The target is deoxyuridine 5'-triphosphate nucleotidohydrolase from Swinepox virus.

Target sequence: MSLYVKCVKLSNNAIIPNRSMSGSAGYDLYSAYSYTVKPYNRILVRTDICLMIPDKCYGRISPRSGLSLNYNIDIGGGVIDSDYRGEIGIVFINNGCSDFNIKVGDRIAQIIFERVEYPIMEEVKCLEDTERGNSGFGSSGM

Starting antibody Fv: VH: QVQLVQSGAEVKKPGASVKVSCKAFGYNFISYDIHWVRQAPGQGLEWVGWIKTYDGKTNYAQKFQGRVTMTRDTSISTAYMELSRLRSDDTAVYYCAREDELSGSLDIWGQGTMVTVSS VL: DIQMTQSPSSVSASVGDRVTIACRASESIYIKLNWYQQRPGKAPQLLIYAADNLESGVPSRFSGSGSGTDFTLTINSLQPEDFATYYCQQNLKDPWTFGGGTKLEIK

Predicted starting complex, target first:
Amino acid sequence: MSLYVKCVKLSNNAIIPNRSMSGSAGYDLYSAYSYTVKPYNRILVRTDICLMIPDKCYGRISPRSGLSLNYNIDIGGGVIDSDYRGEIGIVFINNGCSDFNIKVGDRIAQIIFERVEYPIMEEVKCLEDTERGNSGFGSSGM
Amino acid sequence: QVQLVQSGAEVKKPGASVKVSCKAFGYNFISYDIHWVRQAPGQGLEWVGWIKTYDGKTNYAQKFQGRVTMTRDTSISTAYMELSRLRSDDTAVYYCAREDELSGSLDIWGQGTMVTVSS
Amino acid sequence: DIQMTQSPSSVSASVGDRVTIACRASESIYIKLNWYQQRPGKAPQLLIYAADNLESGVPSRFSGSGSGTDFTLTINSLQPEDFATYYCQQNLKDPWTFGGGTKLEIK
Repeated sequence: MSLYVKCVKLSNNAIIPNRSMSGSAGYDLYSAYSYTVKPYNRILVRTDICLMIPDKCYGRISPRSGLSLNYNIDIGGGVIDSDYRGEIGIVFINNGCSDFNIKVGDRIAQIIFERVEYPIMEEVKCLEDTERGNSGFGSSGM
Repeated sequence: QVQLVQSGAEVKKPGASVKVSCKAFGYNFISYDIHWVRQAPGQGLEWVGWIKTYDGKTNYAQKFQGRVTMTRDTSISTAYMELSRLRSDDTAVYYCAREDELSGSLDIWGQGTMVTVSS
Repeated sequence: DIQMTQSPSSVSASVGDRVTIACRASESIYIKLNWYQQRPGKAPQLLIYAADNLESGVPSRFSGSGSGTDFTLTINSLQPEDFATYYCQQNLKDPWTFGGGTKLEIK
């Protein structure tokens, strides 16, 4: 069954996230504006898109490996919940020693769509032993 | 300063293989992916594929699947393209080009390598 | 695959003229459209990226416009060095594809 993420563009500068090759986990995220990020500073990079992520999934905004390796770029925050309908913003962190310039249409991050479970938290006084853990067997034997 | 320098012209017979090299100067080789683009005499540009210089992952145009192999040697900052089972319509200038990380444009090109396939 | 169509295939013009070259994509490529200049016997050179951004060192007489499927390259006040072949190219999706080229000739 095909899984869909609906995307809305908020401006003509926006680009729908895409994968450049099959087999990549991440979908490229593109800047809708120009920025100069000073050394050791962070900014919010706007994409001018909104996403509808399917239930039981979330989006994780991640650094692109080339930018991390070559320019010491990192991404802050980055969890996009399935019920979030606001603009997708990228907390772009320049851990390098030089200005980093971003232009409209630059690929500055990626988003990975991941399945997630929402267990009910149950407080207990102790955990049952496991066969692998502290010489017990698997969880509670339930 | 920043440049890509390719190996010299090659003349091959049909059925042979050719391996073209592309050496990077003036920048960190593993930071930028390399594309290969060819141009038959009097014709336009045709994308052959790319190689990720960091990990060696490749993607080839379907026309070349099974006949092209792209590799790299990071210790000498060099990318390679090998094309096998050559035929006369493979006669072309083969270019390597560097992909800009941000825009994805091909911002630096090698000088080209003429490969002639003649019976 | 995204097909790129350029028109015209050739154009004859004089120094000082204004020339416009069109490029059409078979589906939306947003602004992921690049223009390359290839002088005779030379490798292509990047001219414009992301539809309208001039590469460093490219003269201001060059400009690009468009988004989606329809793009143009404009050369104002042609110079002798501008007589070359121009290619558009999309870099949204693999396989990357080029237009067929537009040969700009001195009349």

All structures and binding outcomes here are computed predictions, and none has been measured.

Round 1 is heavy G104E, numbering sequentially along each chain. This CDR-H3 glycine only grazes target R107. The predicted hold on the target is far looser, and no reliable binding pose emerges. There may be no room for glutamate here, or the loop may need glycine's flexibility. The starting design remains the running best.

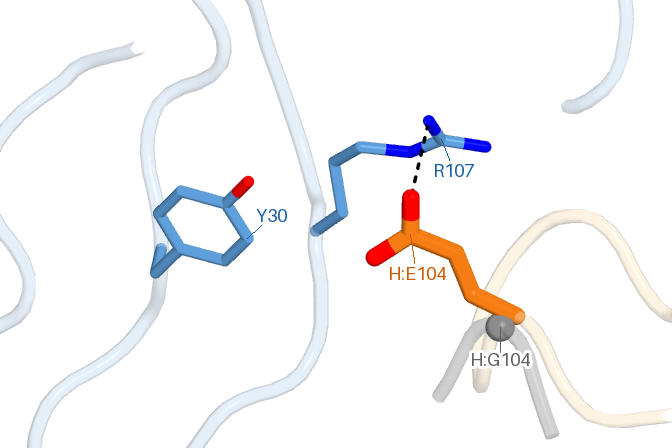
Heavy G104E near target Y30 and R107, with the old side chain gray, the new one orange and target residues blue. Here and below, any dashes link polar atoms that lie close in one sampled model; the text counts only contacts that most of the models share.

Round 2 pairs heavy W50I in CDR-H2 with light Y30W in CDR-L1. Heavy W50 rests against target M21, and light Y30 against target I15 and I16. The pair seems to hurt predicted binding badly and is dropped. The antibody cannot be placed with confidence, so less coverage of M21 and crowding near the isoleucines both remain possible causes.

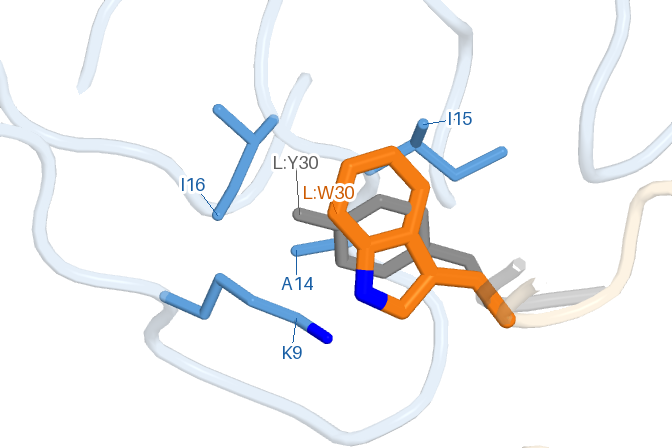
Light Y30W with target K9, A14, I15 and I16.

Round 3 tries light L92Q in CDR-L3, where the leucine's backbone hydrogen bonds to target N18. Carrying this mutation, the modelled complex appears far less stable than the running best, with no dependable pose. Glutamine could make the same backbone bond, so the loss hints that a hydrophobic side chain matters here. Leucine stays.

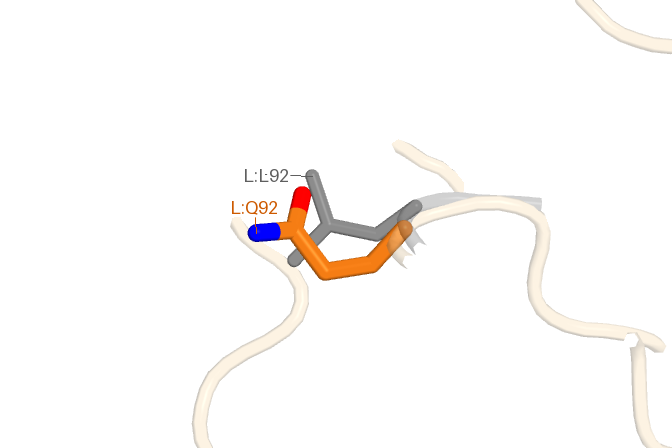
Light L92Q, with the old binder laid onto the new pose and no target residue close enough to draw.

Round 4 combines heavy L102Y and light K93Y. In CDR-H3, L102 nestles against target L67, F100 and D106 and shares a backbone-to-backbone hydrogen bond with target R107. K93 in CDR-L3 just brushes target N18. Predicted affinity turns out much lower, and neither mutation is kept. There is no trustworthy pose to inspect. Tyrosine may be too large at heavy 102, though the light mutation could also be responsible.

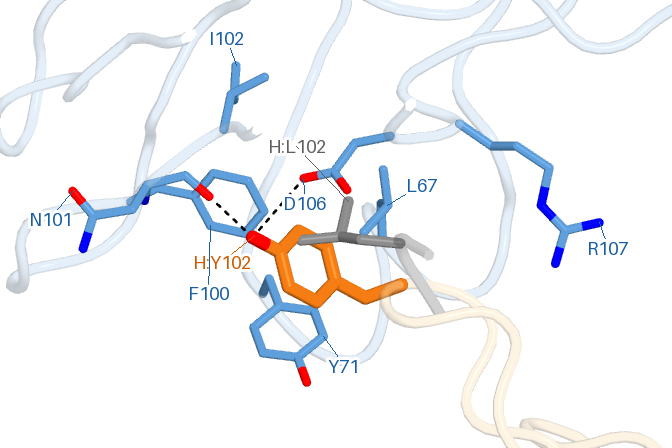
Heavy L102Y among target L67, Y71, F100, D106 and R107.

Round 5 makes heavy L102P alone, replacing that same leucine against target L67, F100 and D106. According to the model, this likely enhances binding, and it becomes the running best. Proline loses F100 but keeps the other packing and the bond to target R107. Nearby, heavy E101 gains a hydrogen bond to the target L67 backbone, while backbone bonds from heavy D100 to target R107 and from heavy E101 to target R64 disappear. The compact ring plausibly stiffens the loop in a shape that fits.

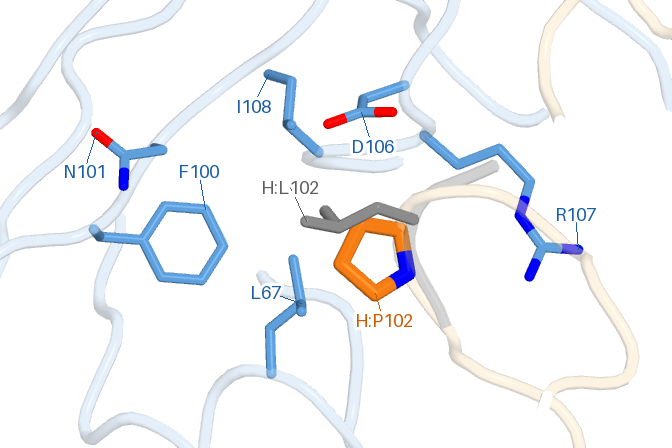
Heavy L102P with target L67, F100, D106 and R107.

Round 6 brings heavy I30L, heavy E101Q and light K93Q. I30 in CDR-H1 touches target L69, and K93 has no steady partner. E101 in CDR-H3 forms a salt bridge with target R64, lies against target G66 and L67, and hydrogen bonds to target L67 and R107. The predicted hold is neither tighter nor looser, so the running best stands.

Heavy Q101 loses the salt bridge but bonds through its backbone to R64 and R107. Heavy L30 makes a backbone bond to target N70 as heavy S31 loses a bond there, and light Q93 skims target N18 and S20. Either the charge at heavy 101 is dispensable or the changes offset each other.

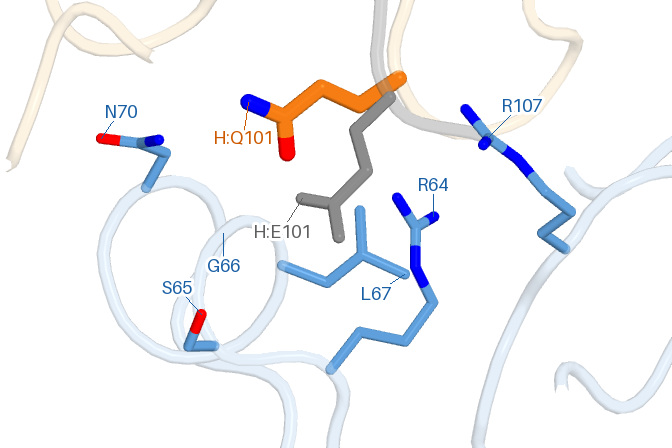
Heavy E101Q beside target R64, G66, L67 and R107.

Round 7 tests heavy S31V, light L92F and light K93Q. S31 in CDR-H1 touches and hydrogen bonds to target N70. L92 now only brushes target I15, N18 and Y30, and K93 still lacks a steady contact. The set seems to help predicted binding, and all three carry forward.

Heavy V31 packs against target L69 and N70. Light F92 covers target I15, I16 and N18 and makes a backbone bond to N18, which light Q93 grazes. Light I31 also reaches I15. Fuller hydrophobic packing is a likely reason, but no single mutation can take the credit.

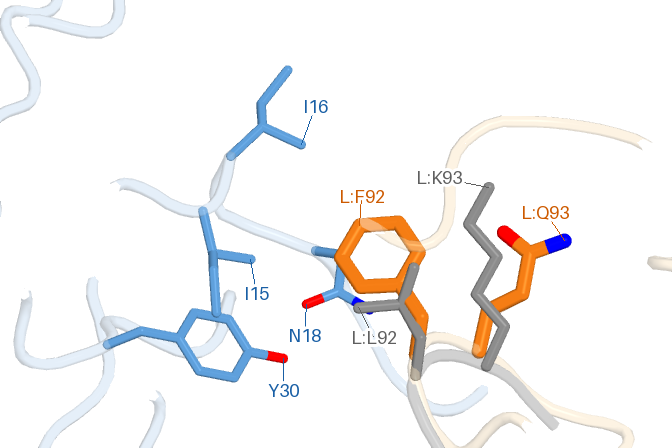
Light L92F and K93Q with target I15, I16, N18 and Y30.

Round 8 is heavy E99M, at a CDR-H3 glutamate that forms a salt bridge with target R107. With it, the modelled complex appears slightly more stable than the running best, and it is kept. The methionine lies against target M21. Heavy K57 moves from M21 to target G23, and light D94 gains a backbone bond with target S20. The nonpolar contact and these adjustments apparently just outweigh the lost salt bridge.

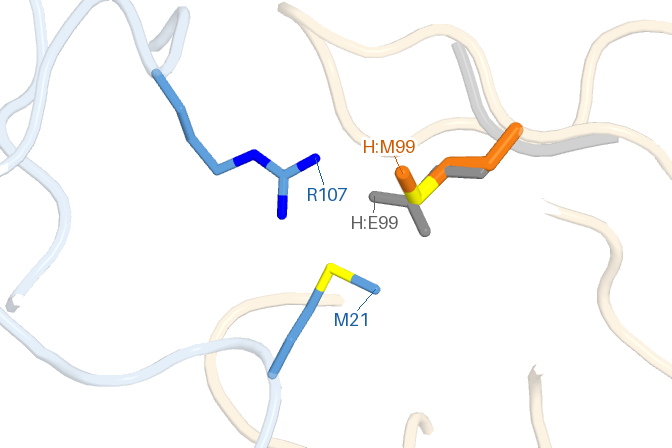
Heavy E99M with target M21 and R107.

Round 9 joins heavy F29K and light Y30E. F29 in CDR-H1 has no steady target contact, while light Y30 leans on target K9, I15 and I16. Computed affinity comes out slightly higher, and both enter the running best. Light E30 forms a salt bridge with K9 and still touches both isoleucines, and heavy K29 reaches target N70 and Y71. Other contacts shuffle, with heavy K52 meeting target M21 and light F92 leaving I15. The new charge pair may contribute, though it is not tested alone.

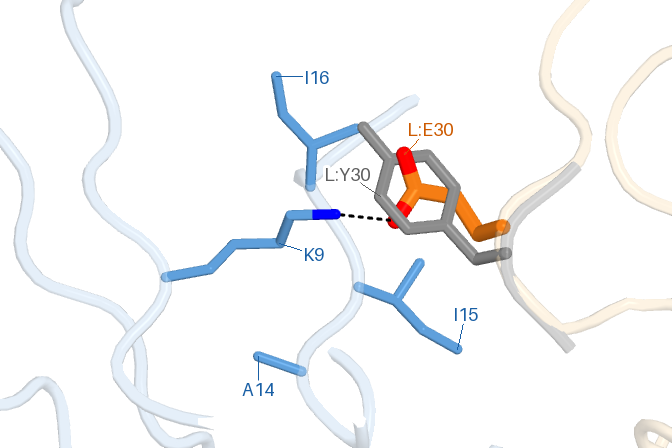
Light Y30E beside target K9, A14, I15 and I16.

Round 10 makes light I31L and K32Y in CDR-L1. Both original residues touch target I15, and K32 also lies against target Y30 and hydrogen bonds to the target G105 backbone. By the model's account, the pair likely diminishes binding greatly, and it is discarded. No convincing pose remains. A rigid tyrosine may be unable to copy lysine's reach to G105, but I31L cannot be cleared.

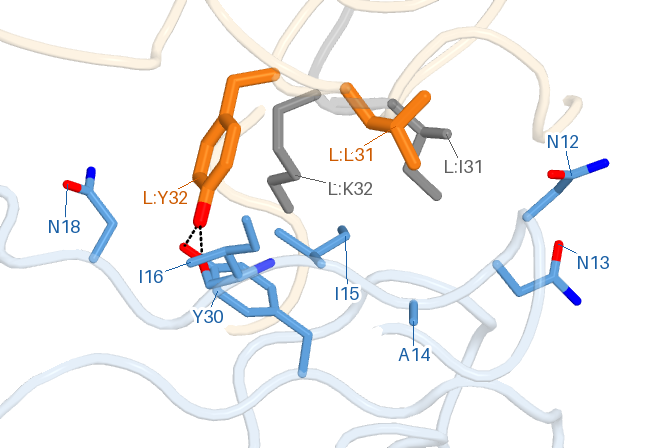
Light K32Y and I31L near target N13, I15, N18 and Y30.

Round 11 combines heavy E101L with light N91R and W96H in CDR-L3. E101 pairs with target R64 and contacts target G66, L67 and R107. N91 grazes target S20, and W96 hydrogen bonds to that serine's backbone. The expected hold is far looser, and none is kept. Without a reliable pose, the contacts cannot explain why. One guess is that arginine at light 91 brings bulk and positive charge too near R107.

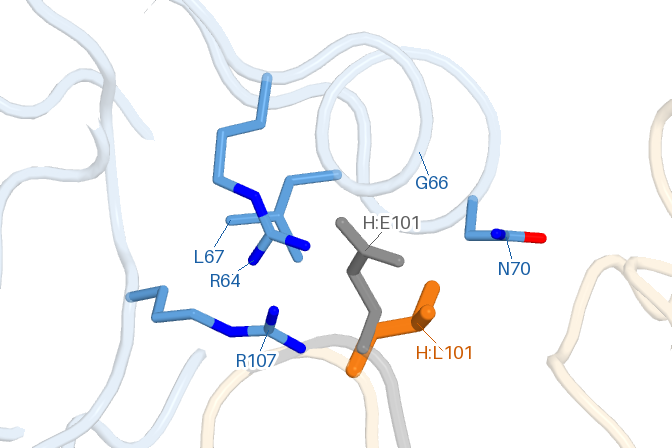
Heavy E101L with target R64, G66, L67, N70 and R107.

Round 12 tries heavy K29V and light N53W. K29 rests on target N70 and Y71, and N53 in CDR-L2 hydrogen bonds to the target V104 backbone. The pair seems to hurt predicted binding, so the running best is unchanged. Light W53 keeps that bond and adds packing against target K103, but heavy V29 has no steady contact. Despite some gains elsewhere, heavy K52 loses its packing with target M21, light E30 with target I16, and light K32 with target I15. These losses may outweigh what tryptophan adds.

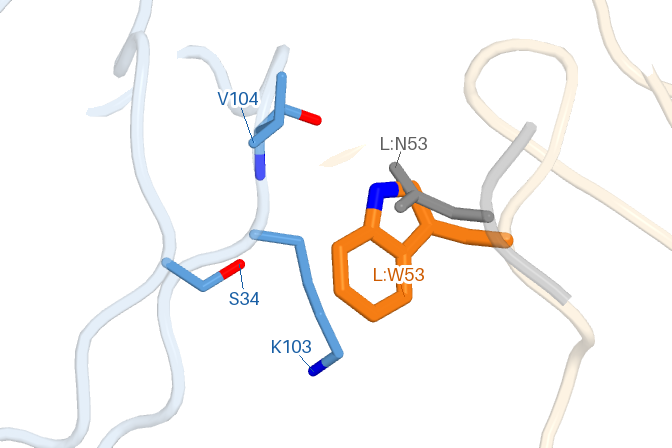
Light N53W near target S34, K103 and V104.

Round 13 pairs heavy K52L with light N91D. K52 in CDR-H2 lies against target M21, and N91 hardly reaches target S20. Carrying both, the modelled complex appears more stable than the running best and replaces it.

Heavy L52 keeps the M21 contact, and light D91 makes a backbone hydrogen bond to target R107. The heavy E101 backbone switches from R107 to target R64, and heavy D100 gains a salt bridge with target K103 while approaching the like-charged target D106. Leucine plausibly suits methionine better, and aspartate may suit the positive surroundings of R107, but their effects cannot be separated.

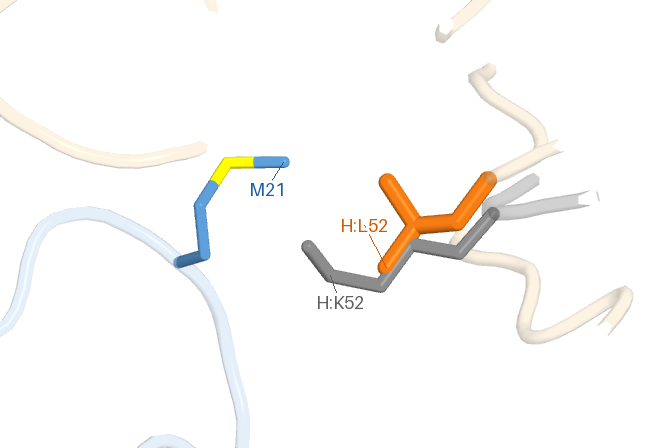
Heavy K52L beside target M21.

Round 14 is heavy E101W alone. The glutamate now has its salt bridge and a backbone bond to target R64, packs and hydrogen bonds with target G66 and L67, and bonds to target N70. Predicted affinity turns out essentially unchanged, so glutamate stays. Tryptophan lies against target R64, L67 and R107, while heavy P102 loses its contact with L67. Broad packing by the ring seems to make up for the lost polar bonds.

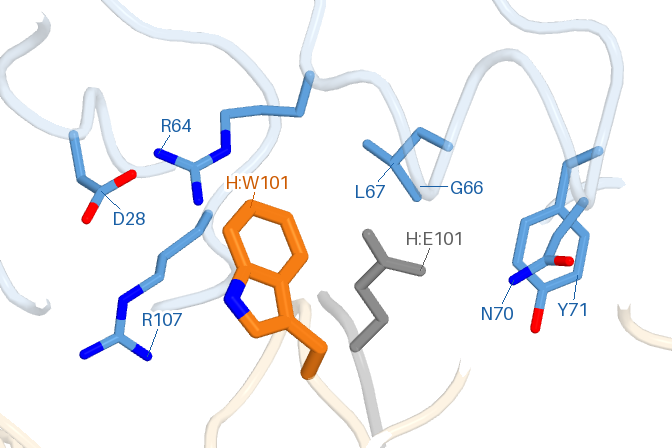
Heavy E101W among target R64, G66, L67, N70 and R107.

Round 15 makes light D91W and F92H. D91 bonds through its backbone to target R107, and F92 covers target I15, N18 and Y30, with a backbone bond to N18. The model suggests this likely diminishes binding by a wide margin, and both are dropped. The pose shifts, with light W91 against target Y30 and R107 and light H92 retaining only N18. Heavy D100 loses its salt bridge to target K103. Bulk at 91, a more polar ring at 92, or both may unsettle the fit.

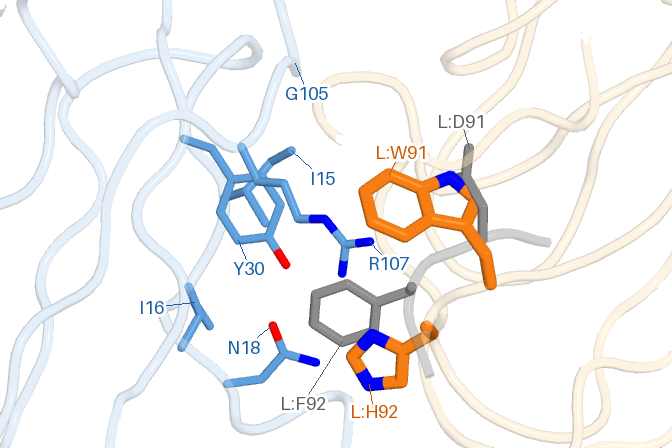
Light F92H and D91W with target I15, N18, Y30 and R107.

Round 16 combines heavy E101Q and P102E. E101 contacts target R64, G66, L67 and N70, while P102 sits against target L67 and D106 and bonds to the target R107 backbone. The predicted hold is far looser, no credible pose is found, and neither is kept. Since E101Q is tolerated in round 6, suspicion falls on P102E, which removes the ring and would put a negative charge near D106.

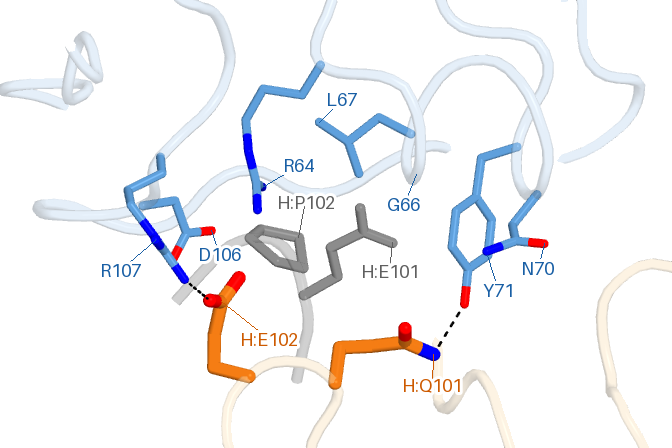
Heavy E101Q and P102E near target R64, L67, D106 and R107.

The overall best is the design from round 13, predicted to bind far better than the start and with a confidently modelled interface. It carries heavy F29K, S31V, K52L, E99M and L102P, plus light Y30E, N91D, L92F and K93Q.

Final design: VH: QVQLVQSGAEVKKPGASVKVSCKAFGYNKIVYDIHWVRQAPGQGLEWVGWILTYDGKTNYAQKFQGRVTMTRDTSISTAYMELSRLRSDDTAVYYCARMDEPSGSLDIWGQGTMVTVSS VL: DIQMTQSPSSVSASVGDRVTIACRASESIEIKLNWYQQRPGKAPQLLIYAADNLESGVPSRFSGSGSGTDFTLTINSLQPEDFATYYCQQDFQDPWTFGGGTKLEIK

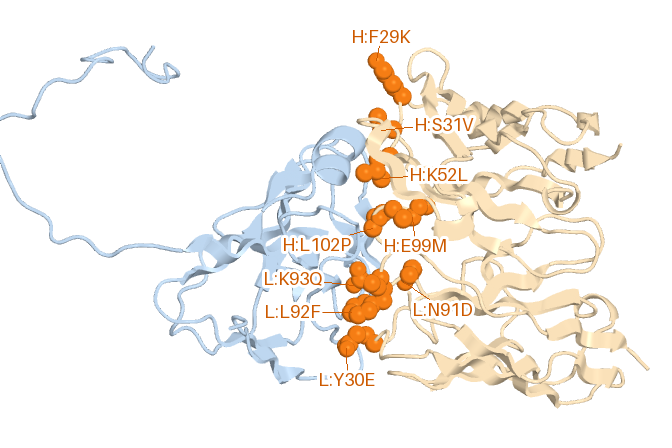
The whole final complex, with the target pale blue, the binder pale orange and side chains that differ from the start as orange spheres.

On the heavy chain, the predictions favor proline at 102, against target L67 and D106 and backbone bonded to target R107. They favor hydrophobic cover for target M21, supplied by heavy W50 and L52, and for target L69, supplied by heavy V31 and Y54. Heavy D100 pairs with target K103. Heavy 101 is well connected yet accepts tryptophan as readily as glutamate. Heavy K29 and M99 come with only slight gains and have no steady contact in the final model.

On the light chain, the favored designs have a hydrophobic residue at 92, with phenylalanine covering target I15, N18 and Y30. They also have glutamate at 30 facing target K9, lysine at 32 reaching target G105, and aspartate at 91 near target R107, though these preferences rest largely on combined mutations.

The predictions argue most directly against glutamate at heavy 104 and glutamine at light 92. Less certainly, because other mutations come along, they disfavor tyrosine or glutamate at heavy 102, bulky residues at light 91, histidine at light 92, isoleucine at heavy 50 and tyrosine at light 32.